Designing a minibinder against an anti-sigma factor from Nocardia yunnanensis

The target is an anti-sigma factor from Nocardia yunnanensis, possibly just one domain of it: MESGEWDMIVDGAGVRARRHTGRVGLWVPAEASQLTILRAVTETVLLTADFTLDVVTDVRVALDEVATAIVLSAVPDGTIECEFVLDSGQVEVTVSAVTASGDVFAQNDFARHLLGAMTDTMRIAHENLDHQRGGYPLSVYFVRRT

The starting design is a 79-residue minibinder: MRIIEIVSVRDKDDRDFVRALRRLILEFEYFEFNDDSDFDDEKIEEIIDEILERVKRFGIFDKDDIREYLRRRLEVLFR

The predicted pose of the binder on its target:
């Protein structure tokens, strides 16, 4: 096949590389020990796509804060799903989880300023309690431009 | 459903703040990597004081908010 794109997918067993445009998706259990995997994938994906160290650091720090908040409010057997959409001039990240509280990000001014310093756009969507999923669906979207 | 938007300060007049904050977070992570088994309340307070001293001139942070942020990060790391 004549493919000019690549995907990087982590499902606990492997990773498939992505080209300078494309999409990388992964999920991990919402547990502290799994945040190392998120950090490693983020750094690898962005450095492989030739983003600068400043961009890699800013995205990683933002993702670390988001993932930390999710781990601290995770439902039993919860997961964190991350999706990176790479563009010639930016990184888009979408983080999805189900949390035990409907208000994971409201309480810390320093964390909010940190996120505002690391990203160019960030939106956090909290949904109402979803009984089938056992918690409050959460979606975080952020962009870091070069 | 509620949507919260985070106001970006990255490309605004706060560029020096962004650079300082990035550096401080990297320094904090350095401590995480090199001294993770002995973190206690005294060490956390030392880190908080160092962060506050470096960002003091920007004048917009409450020490308690920084403490809570770091505590959350360390809680997850110690897990």
């Amino acid at each position: 096949m004549e493919s000019g794109e690549w995907d990087m997918i982590v499902d606990g067993a492997g990773v498939r590389a992505r080209r300078h445009t494309g999409r990388v998706g992964l999920w991990v259990p919402a547990e502290a020990s799994q945040l190392t995997i998120l950090r490693a994938v983020t750094e690898t994906v962005l450095l492989t796509a030739d983003f600068t160290l400043d961009v890699v650091t800013d995205v990683r720090v933002a993702l670390d804060e988001v993932a930390t908040a999710i781990v601290l409010s995770a439902v039993p057997d919860g997961t964190i799903e991350c999706e990176f959409v790479l563009d010639s001039g930016q990184v888009e990240v979408t983080v999805s989880a189900v949390t035990a509280s409907g208000d994971v990000f409201a309480q810390n001014d320093f964390a909010r300023h940190l996120l505002g310093a690391m990203t160019d756009t960030m939106r956090i969507a909290h949904e109402n309690l979803d009984h089938q999923r056992g918690g409050y669906p959460l979606s975080v979207y952020f962009v870091r431009r070069t | 459903m509620r949507i919260i938007e985070i106001v970006s300060v990255r490309d605004k007049d706060d560029r020096d703040f962004v650079r300082a904050l990035r550096r401080l977070i990297l320094e904090f992570e350095y401590f995480e990597f090199n001294d993770d088994s002995d973190f206690d309340d005294e060490k956390i307070e030392e880190i908080i004081d160092e962060i506050l001293e470096r960002v003091k001139r920007f004048g917009i942070f409450d020490k308690d908010d920084i403490r809570e942020y770091l505590r959350r990060r360390l809680e997850v790391l110690f897990r």

Every structure and every effect on binding described here is predicted by computation, not measured.

What happens when binder Ile6 goes to Thr and Phe17 to Leu? The pair is predicted to be harmful. Ile6, in a loop, packs against the target's Arg112, Leu115, Met122 and Ile124, whereas the smaller, polar Thr only grazes Met122 and Arg123. Backbone pairing along the neighboring strand also shifts. Phe17 makes little contact to begin with, so position 6 is the likelier cause.

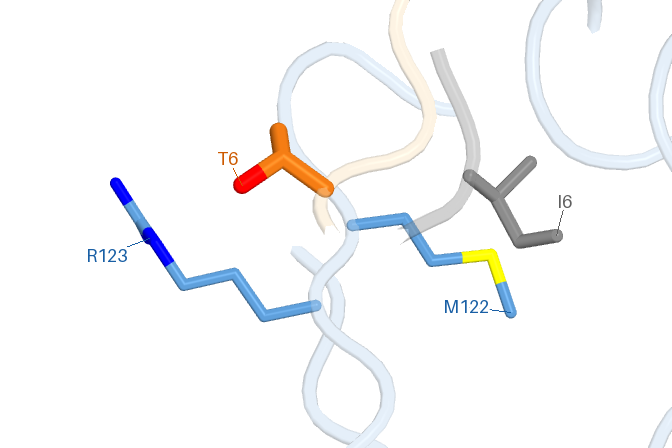
Ile6 to Thr near target Met122 and Arg123, with the old side chain gray, the new one orange and target residues blue. Throughout, dashed lines are the polar contacts of just the one model drawn; only those that persist from model to model count as bonds in the text.

How about changing binder Met1 to Tyr? This is predicted to be harmless but no help. Either side chain rests against the target's Glu127, so the ring seems to add little at this end of the chain. The starting design stays in place.

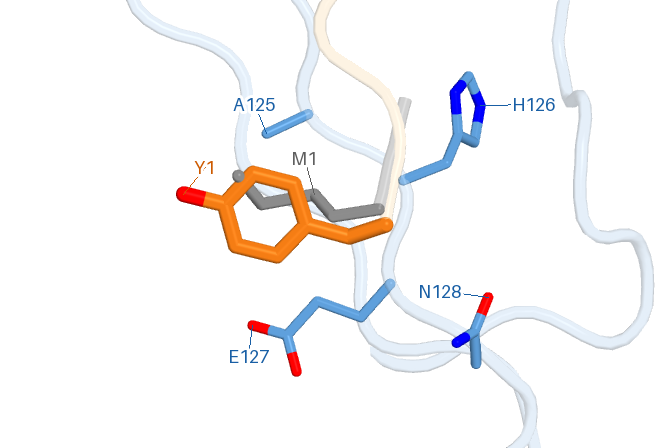
Met1 to Tyr beside target residues Ala125 to Asn128.

What does the third helix make of Ile66 to Tyr with Tyr69 to Asn? This mutant comes out far behind in the prediction, with no reliable bound arrangement. Both original residues pack on the target's Phe110, and Tyr69 also reaches its Glu65, Ala111 and Leu114. Asn is probably too small and polar to cover that surface, though crowding from Tyr66 could contribute.

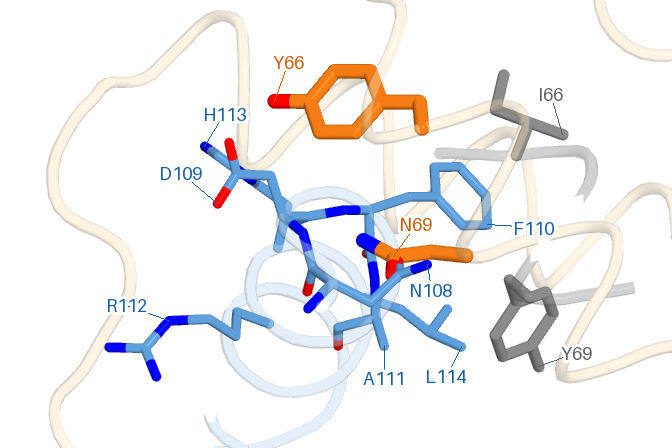
Ile66 to Tyr and Tyr69 to Asn, overlaid on the earlier pose near target Phe110, Ala111 and Leu114.

How does Arg22 to Tyr fare in the binder's first helix? It is predicted to be helpful, and this mutant becomes the best design so far. Arg22 forms salt bridges with the target's Asp54 and Asp58. Tyr instead packs on target Val61 and Asp64 and hydrogen bonds to the latter, while binder Arg10 picks up Asp58. A ring with a polar tip plausibly suits a greasy spot with an acid at its edge.

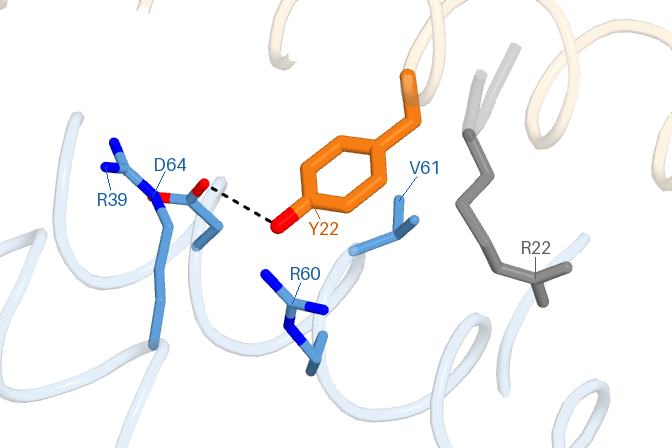
Arg22 to Tyr with target Arg39, Arg60, Val61 and Asp64.

What if binder Arg10 then becomes Asn? The prediction is essentially unchanged, and the mutation is not kept. This loop residue gives up salt bridges to the target's Asp58 and Asp120, along with hydrogen bonds to the backbone of Ala117 and Met118. It also stops pressing a positive charge against target Arg144, which may offset the loss.

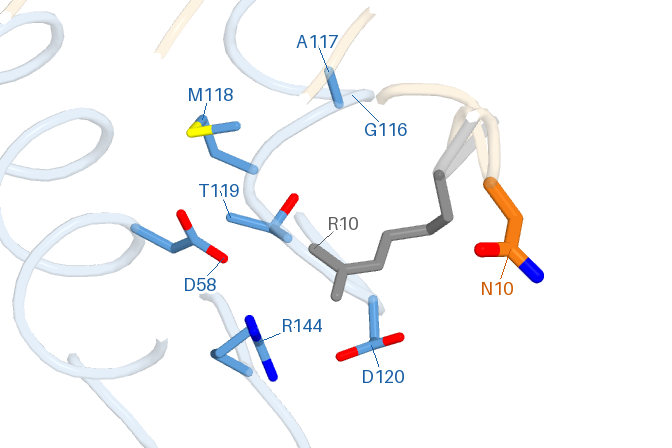
Arg10 to Asn near target Asp58, Asp120 and Arg144.

What comes of pairing Val18 to Ala with Arg73 to Lys? The mutant comes out ahead in the prediction, and both mutations are carried forward. Arg73, in the third helix, bridges to the target's Asp64 but lies near its positive Arg39. Lys avoids that neighbor, bridges to both Asp64 and Glu65, and hydrogen bonds to Thr68. In the first helix, Ala18 keeps target Met118 but lets go of Leu114. Better charge matching is a plausible reason, although neither mutation is tested alone.

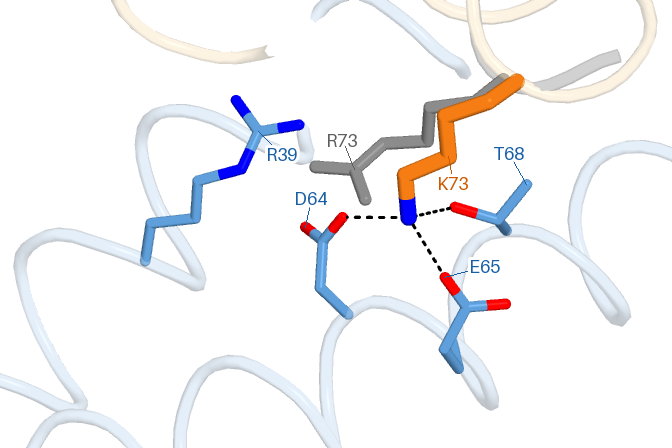
Arg73 to Lys with target Arg39, Asp64, Glu65 and Thr68.

Where do Met1 to His and Tyr69 to Glu leave the binder? They are predicted to be very harmful. Glu69 gains a hydrogen bond to the target's Asn108 and still touches Phe110, but loses the ring's contacts with Glu65 and Leu114. His1 only brushes the target. Since position 1 tolerates Tyr, and both mutants lacking Tyr69 fall far behind, suspicion rests on position 69.

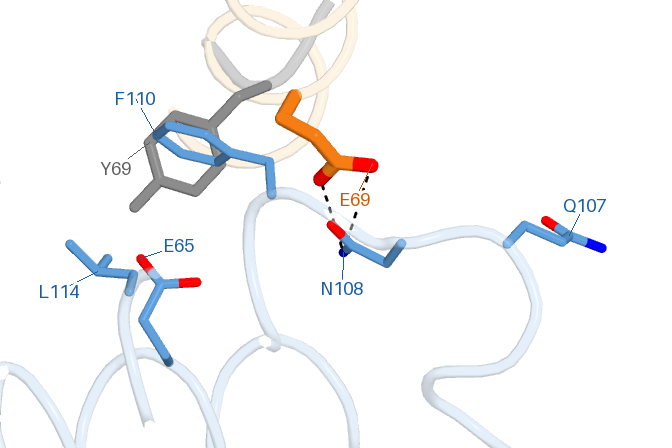
Tyr69 to Glu among target Glu65, Asn108, Phe110 and Leu114.

Does Phe33 to Asp, in the binder's first helix, make a difference? The prediction calls it neutral. Neither residue has lasting contact with the target, which probably explains why such a drastic chemical change goes unnoticed. Phe33 stays.

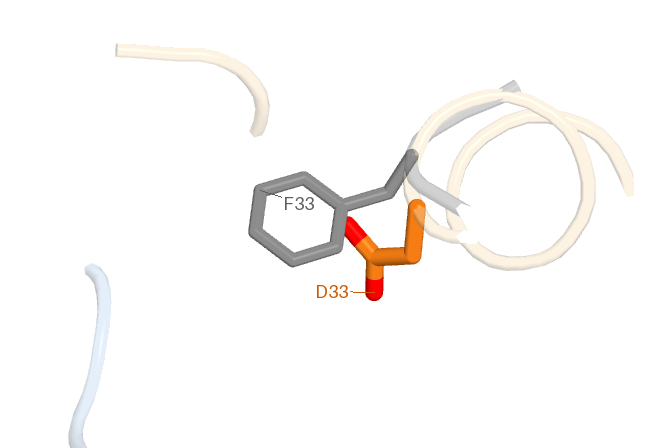
Phe33 to Asp, with no target residue close enough to draw.

What about binder Arg2 to Glu together with Asp65 to Glu? This mutant lands far behind in the prediction. Glu2 keeps the strand's backbone pairing with target His126 but loses the salt bridge to Asp103, and binder Ile6 slips off target Leu115 and Ile124. Glu65, in the binder's third helix, gains contact with target Phe110. The charge reversal may unsettle the strand, but the two effects cannot be separated.

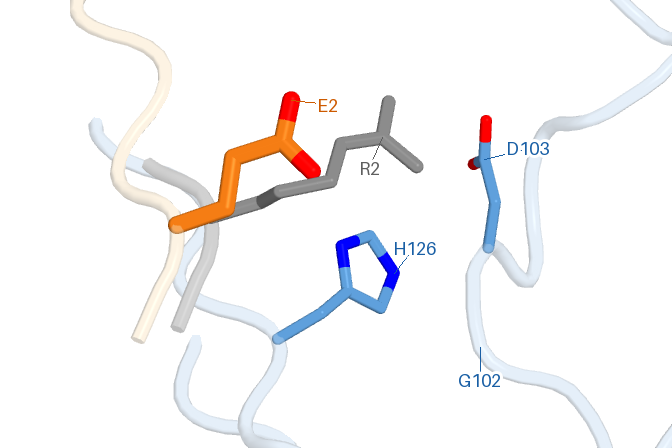
Arg2 to Glu near target Gly102, Asp103 and His126.

What if binder Tyr22 returns to Arg in this newer background? That is predicted to be strongly harmful. Arg touches the target's Thr57, Val61 and Met118 and bridges to Asp58, but abandons Arg60 and Asp64. Binder Arg10 loses its own bridge to Asp58. With the swap now made alone in both directions, the predicted preference for Tyr is well supported.

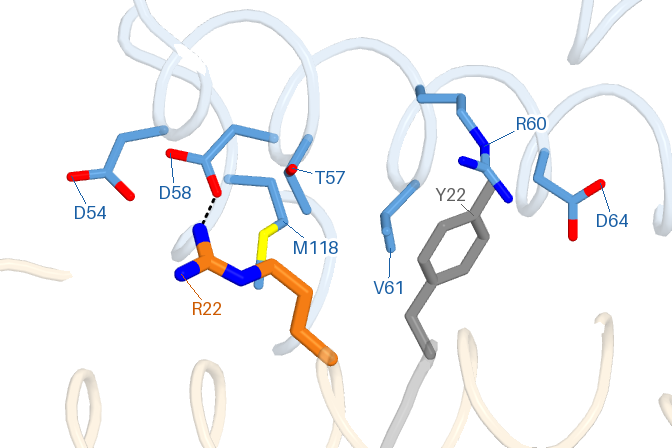
Tyr22 to Arg with target Thr57, Asp58, Arg60, Val61 and Asp64.

How does the binder respond to Lys73 to Glu? The mutation is predicted to be harmful. Glu still touches the target's Thr68, but the salt bridges to Asp64 and Glu65 give way to a cluster of negative charges. Repulsion from that acidic pair is the natural reading.

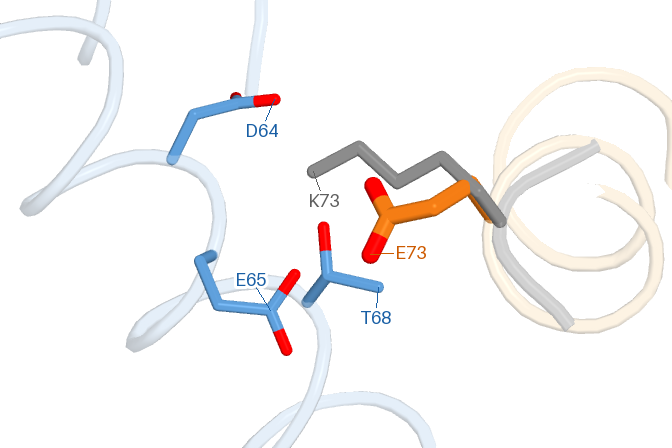
Lys73 to Glu facing target Asp64, Glu65 and Thr68.

What is the effect of binder Ile6 to Phe with Asp65 to Pro? The mutant comes out behind in the prediction. Phe keeps the target's Leu115 and Met122 and adds Gly116, but loses Arg112 and Ile124, and the loop after it rearranges its hydrogen bonds. Pro65 hardly meets the target, though proline can strain a helix. Together with the Thr mutant, this suggests that shape matters at position 6 as well as greasiness.

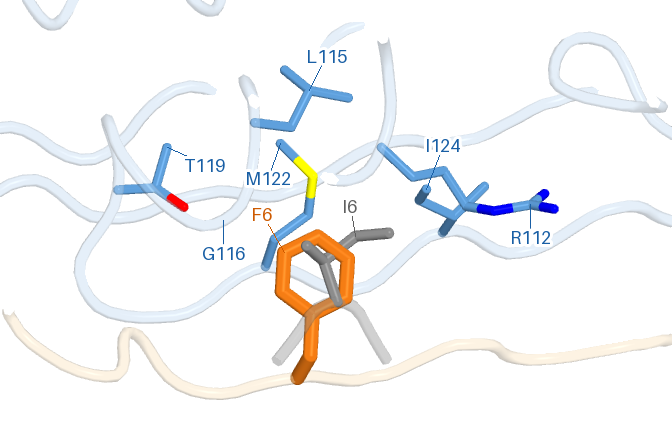
Ile6 to Phe among target Arg112, Leu115, Gly116, Met122 and Ile124.

And binder Ile4 to Phe alongside Val76 to Arg? The pair is predicted to be harmless, with no gain, and is set aside. Phe4 preserves the strand's backbone bond to target Ile124 and adds packing there. Arg76, in the third helix, keeps only target Leu72, giving up Ala32, Thr68 and Val71. A gain and a loss may cancel, or neither may matter much.

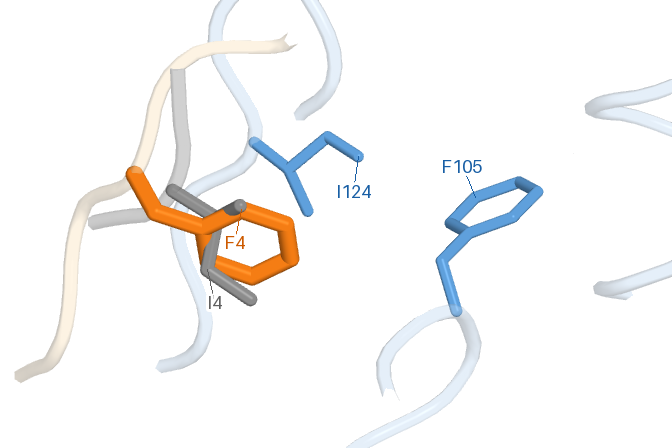
Ile4 to Phe beside target Phe105 and Ile124.

What follows from Tyr22 to Asp and Glu29 to Ala, both in the first helix? The prediction puts this mutant far behind. Asp22 bridges to the target's Arg60 and touches Val61, but sets a negative charge beside Asp64. Ala29 forfeits a salt bridge to target Arg39. Either could be costly, and the result fits the preference for Tyr22.

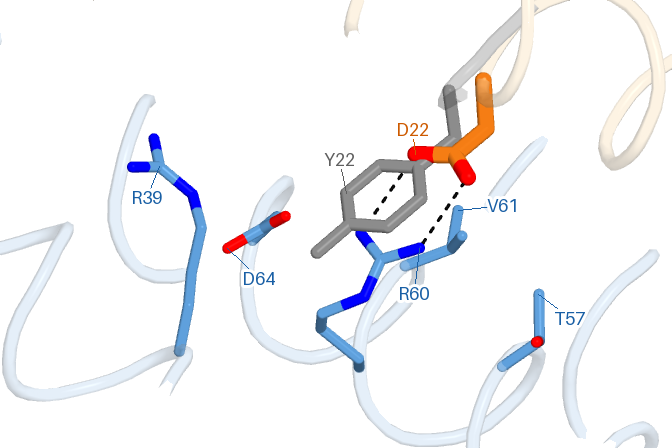
Tyr22 to Asp near target Arg60, Val61 and Asp64.

How do binder Phe17 to Trp and Arg72 to Leu work together? They are predicted to be very harmful. Phe17, in the first helix, now packs on the target's Phe110 and Leu114, and the bulkier Trp retains only Phe110. Position 72 is at the fringe either way. The binder's strand also loses its bonds to target Asp103 and His126, but the local contacts do not account for so large a drop.

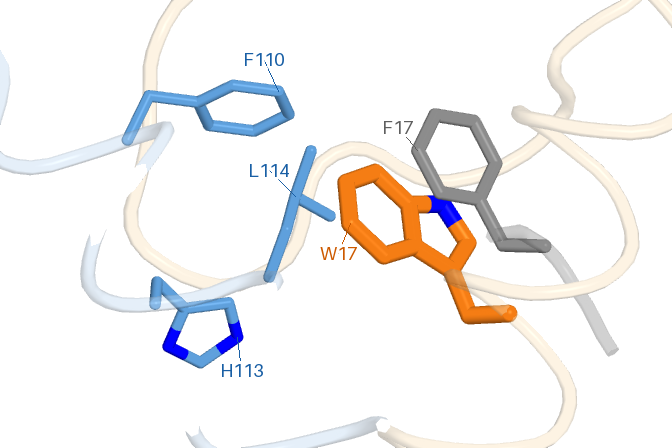
Phe17 to Trp with target Phe110, His113 and Leu114.

Does the third helix notice Ile66 to Leu? The mutant comes out level in the prediction and is not adopted. Both side chains pack on the target's Phe110, so a similarly sized hydrophobic residue appears to do the same job.

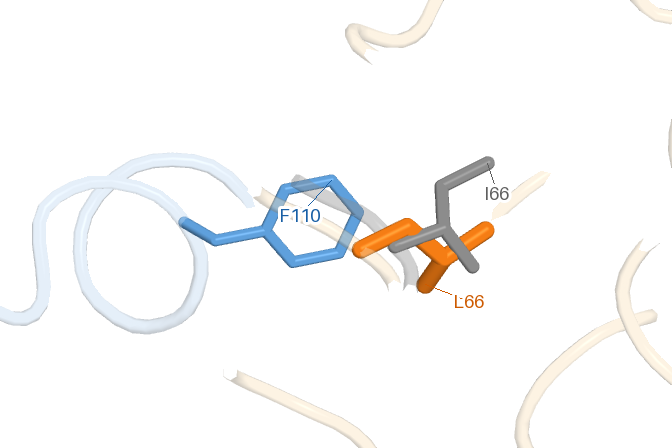
Ile66 to Leu against target Phe110.

What happens if binder Phe61 becomes Ser? This too is predicted to be harmless, and Phe stays. The loop's ring lies against the target's Phe110 and His113, and Ser makes no stable contact. That packing seems dispensable, perhaps because other binder residues also cover Phe110.

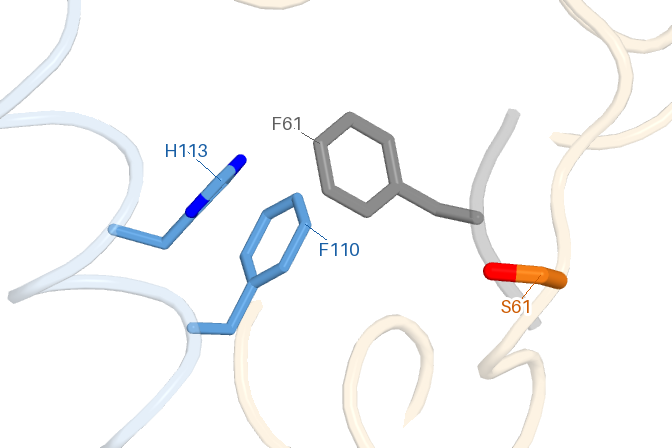
Phe61 to Ser near target Phe110 and His113.

What about binder Glu5 to Val with Leu26 to Gln? The mutant falls far behind in the prediction. Val5 largely loses the strand's packing on target Arg123, and neighboring Ile6 comes away from target Leu115 and Ile124. In the first helix, Gln26 trades packing on target Arg39 for a hydrogen bond to Arg60. Either site could be responsible.

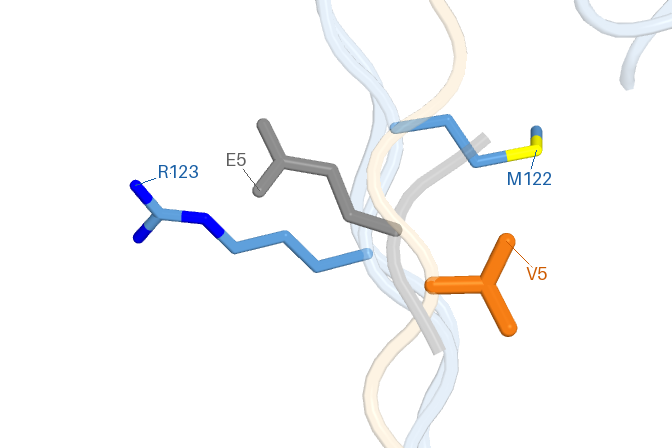
Glu5 to Val beside target Met122 and Arg123.

How does Arg19 to Ile fare with Val76 to Thr? The pair is predicted to be helpful, and both are kept. Arg19, in the first helix, bridges to the target's Asp58 but sits near its positive Arg144. Ile packs on target Thr57 and Met118, while binder Arg15 takes up Asp54 and Asp58. Thr76 keeps Val's contacts with target Thr68, Val71 and Leu72, losing Ala32. Adding packing while a neighbor supplies the charge may explain the gain, though neither mutation is isolated.

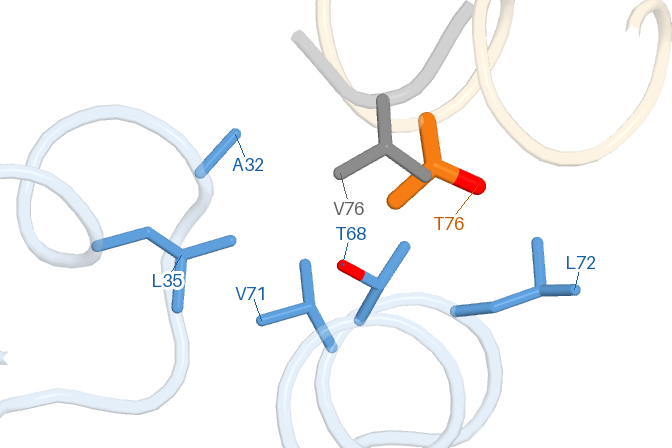
Val76 to Thr among target Ala32, Leu35, Thr68, Val71 and Leu72.

That mutant is the best design overall. It carries Val18 to Ala, Arg19 to Ile, Arg22 to Tyr, Arg73 to Lys and Val76 to Thr, and comes out far ahead of the start in the prediction, with a confidently modelled interface.

Its sequence is: MRIIEIVSVRDKDDRDFAIALYRLILEFEYFEFNDDSDFDDEKIEEIIDEILERVKRFGIFDKDDIREYLRRKLETLFR

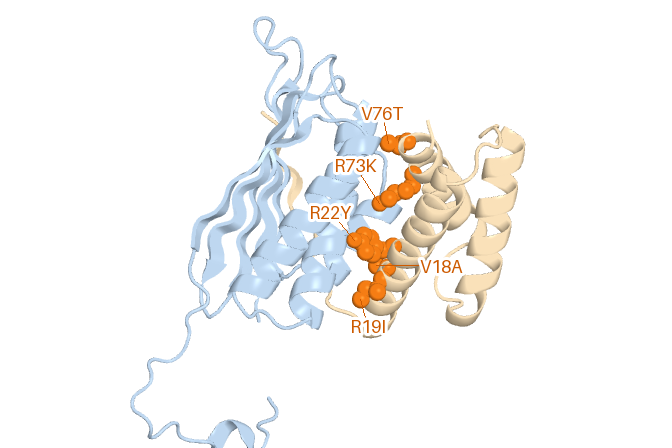
The final complex, with the target pale blue, the binder pale orange and the side chains that differ from the start as orange spheres.

So what does this target want? The clearest predicted preferences are for Tyr at binder position 22, against target Val61 and Asp64, and a positive residue such as Lys at 73, facing target Asp64 and Glu65. On the evidence of paired mutations, the predictions also favor Tyr69 over target Phe110 and Leu114, Ile6 against target Leu115, Met122 and Ile124, and compact nonpolar residues at 18 and 19 by target Met118. They favor keeping the binder's opening strand paired with the target's, with Arg2 and Glu5 in place.

Binder positions 1, 10, 33 and 61 tolerate the single changes tried, and position 66 accepts Leu as well as Ile. The predictions argue against a charged residue at 22 or an acid at 73 and, less directly, against trading Tyr69 for a small polar side chain or making Ile6 smaller or bulkier.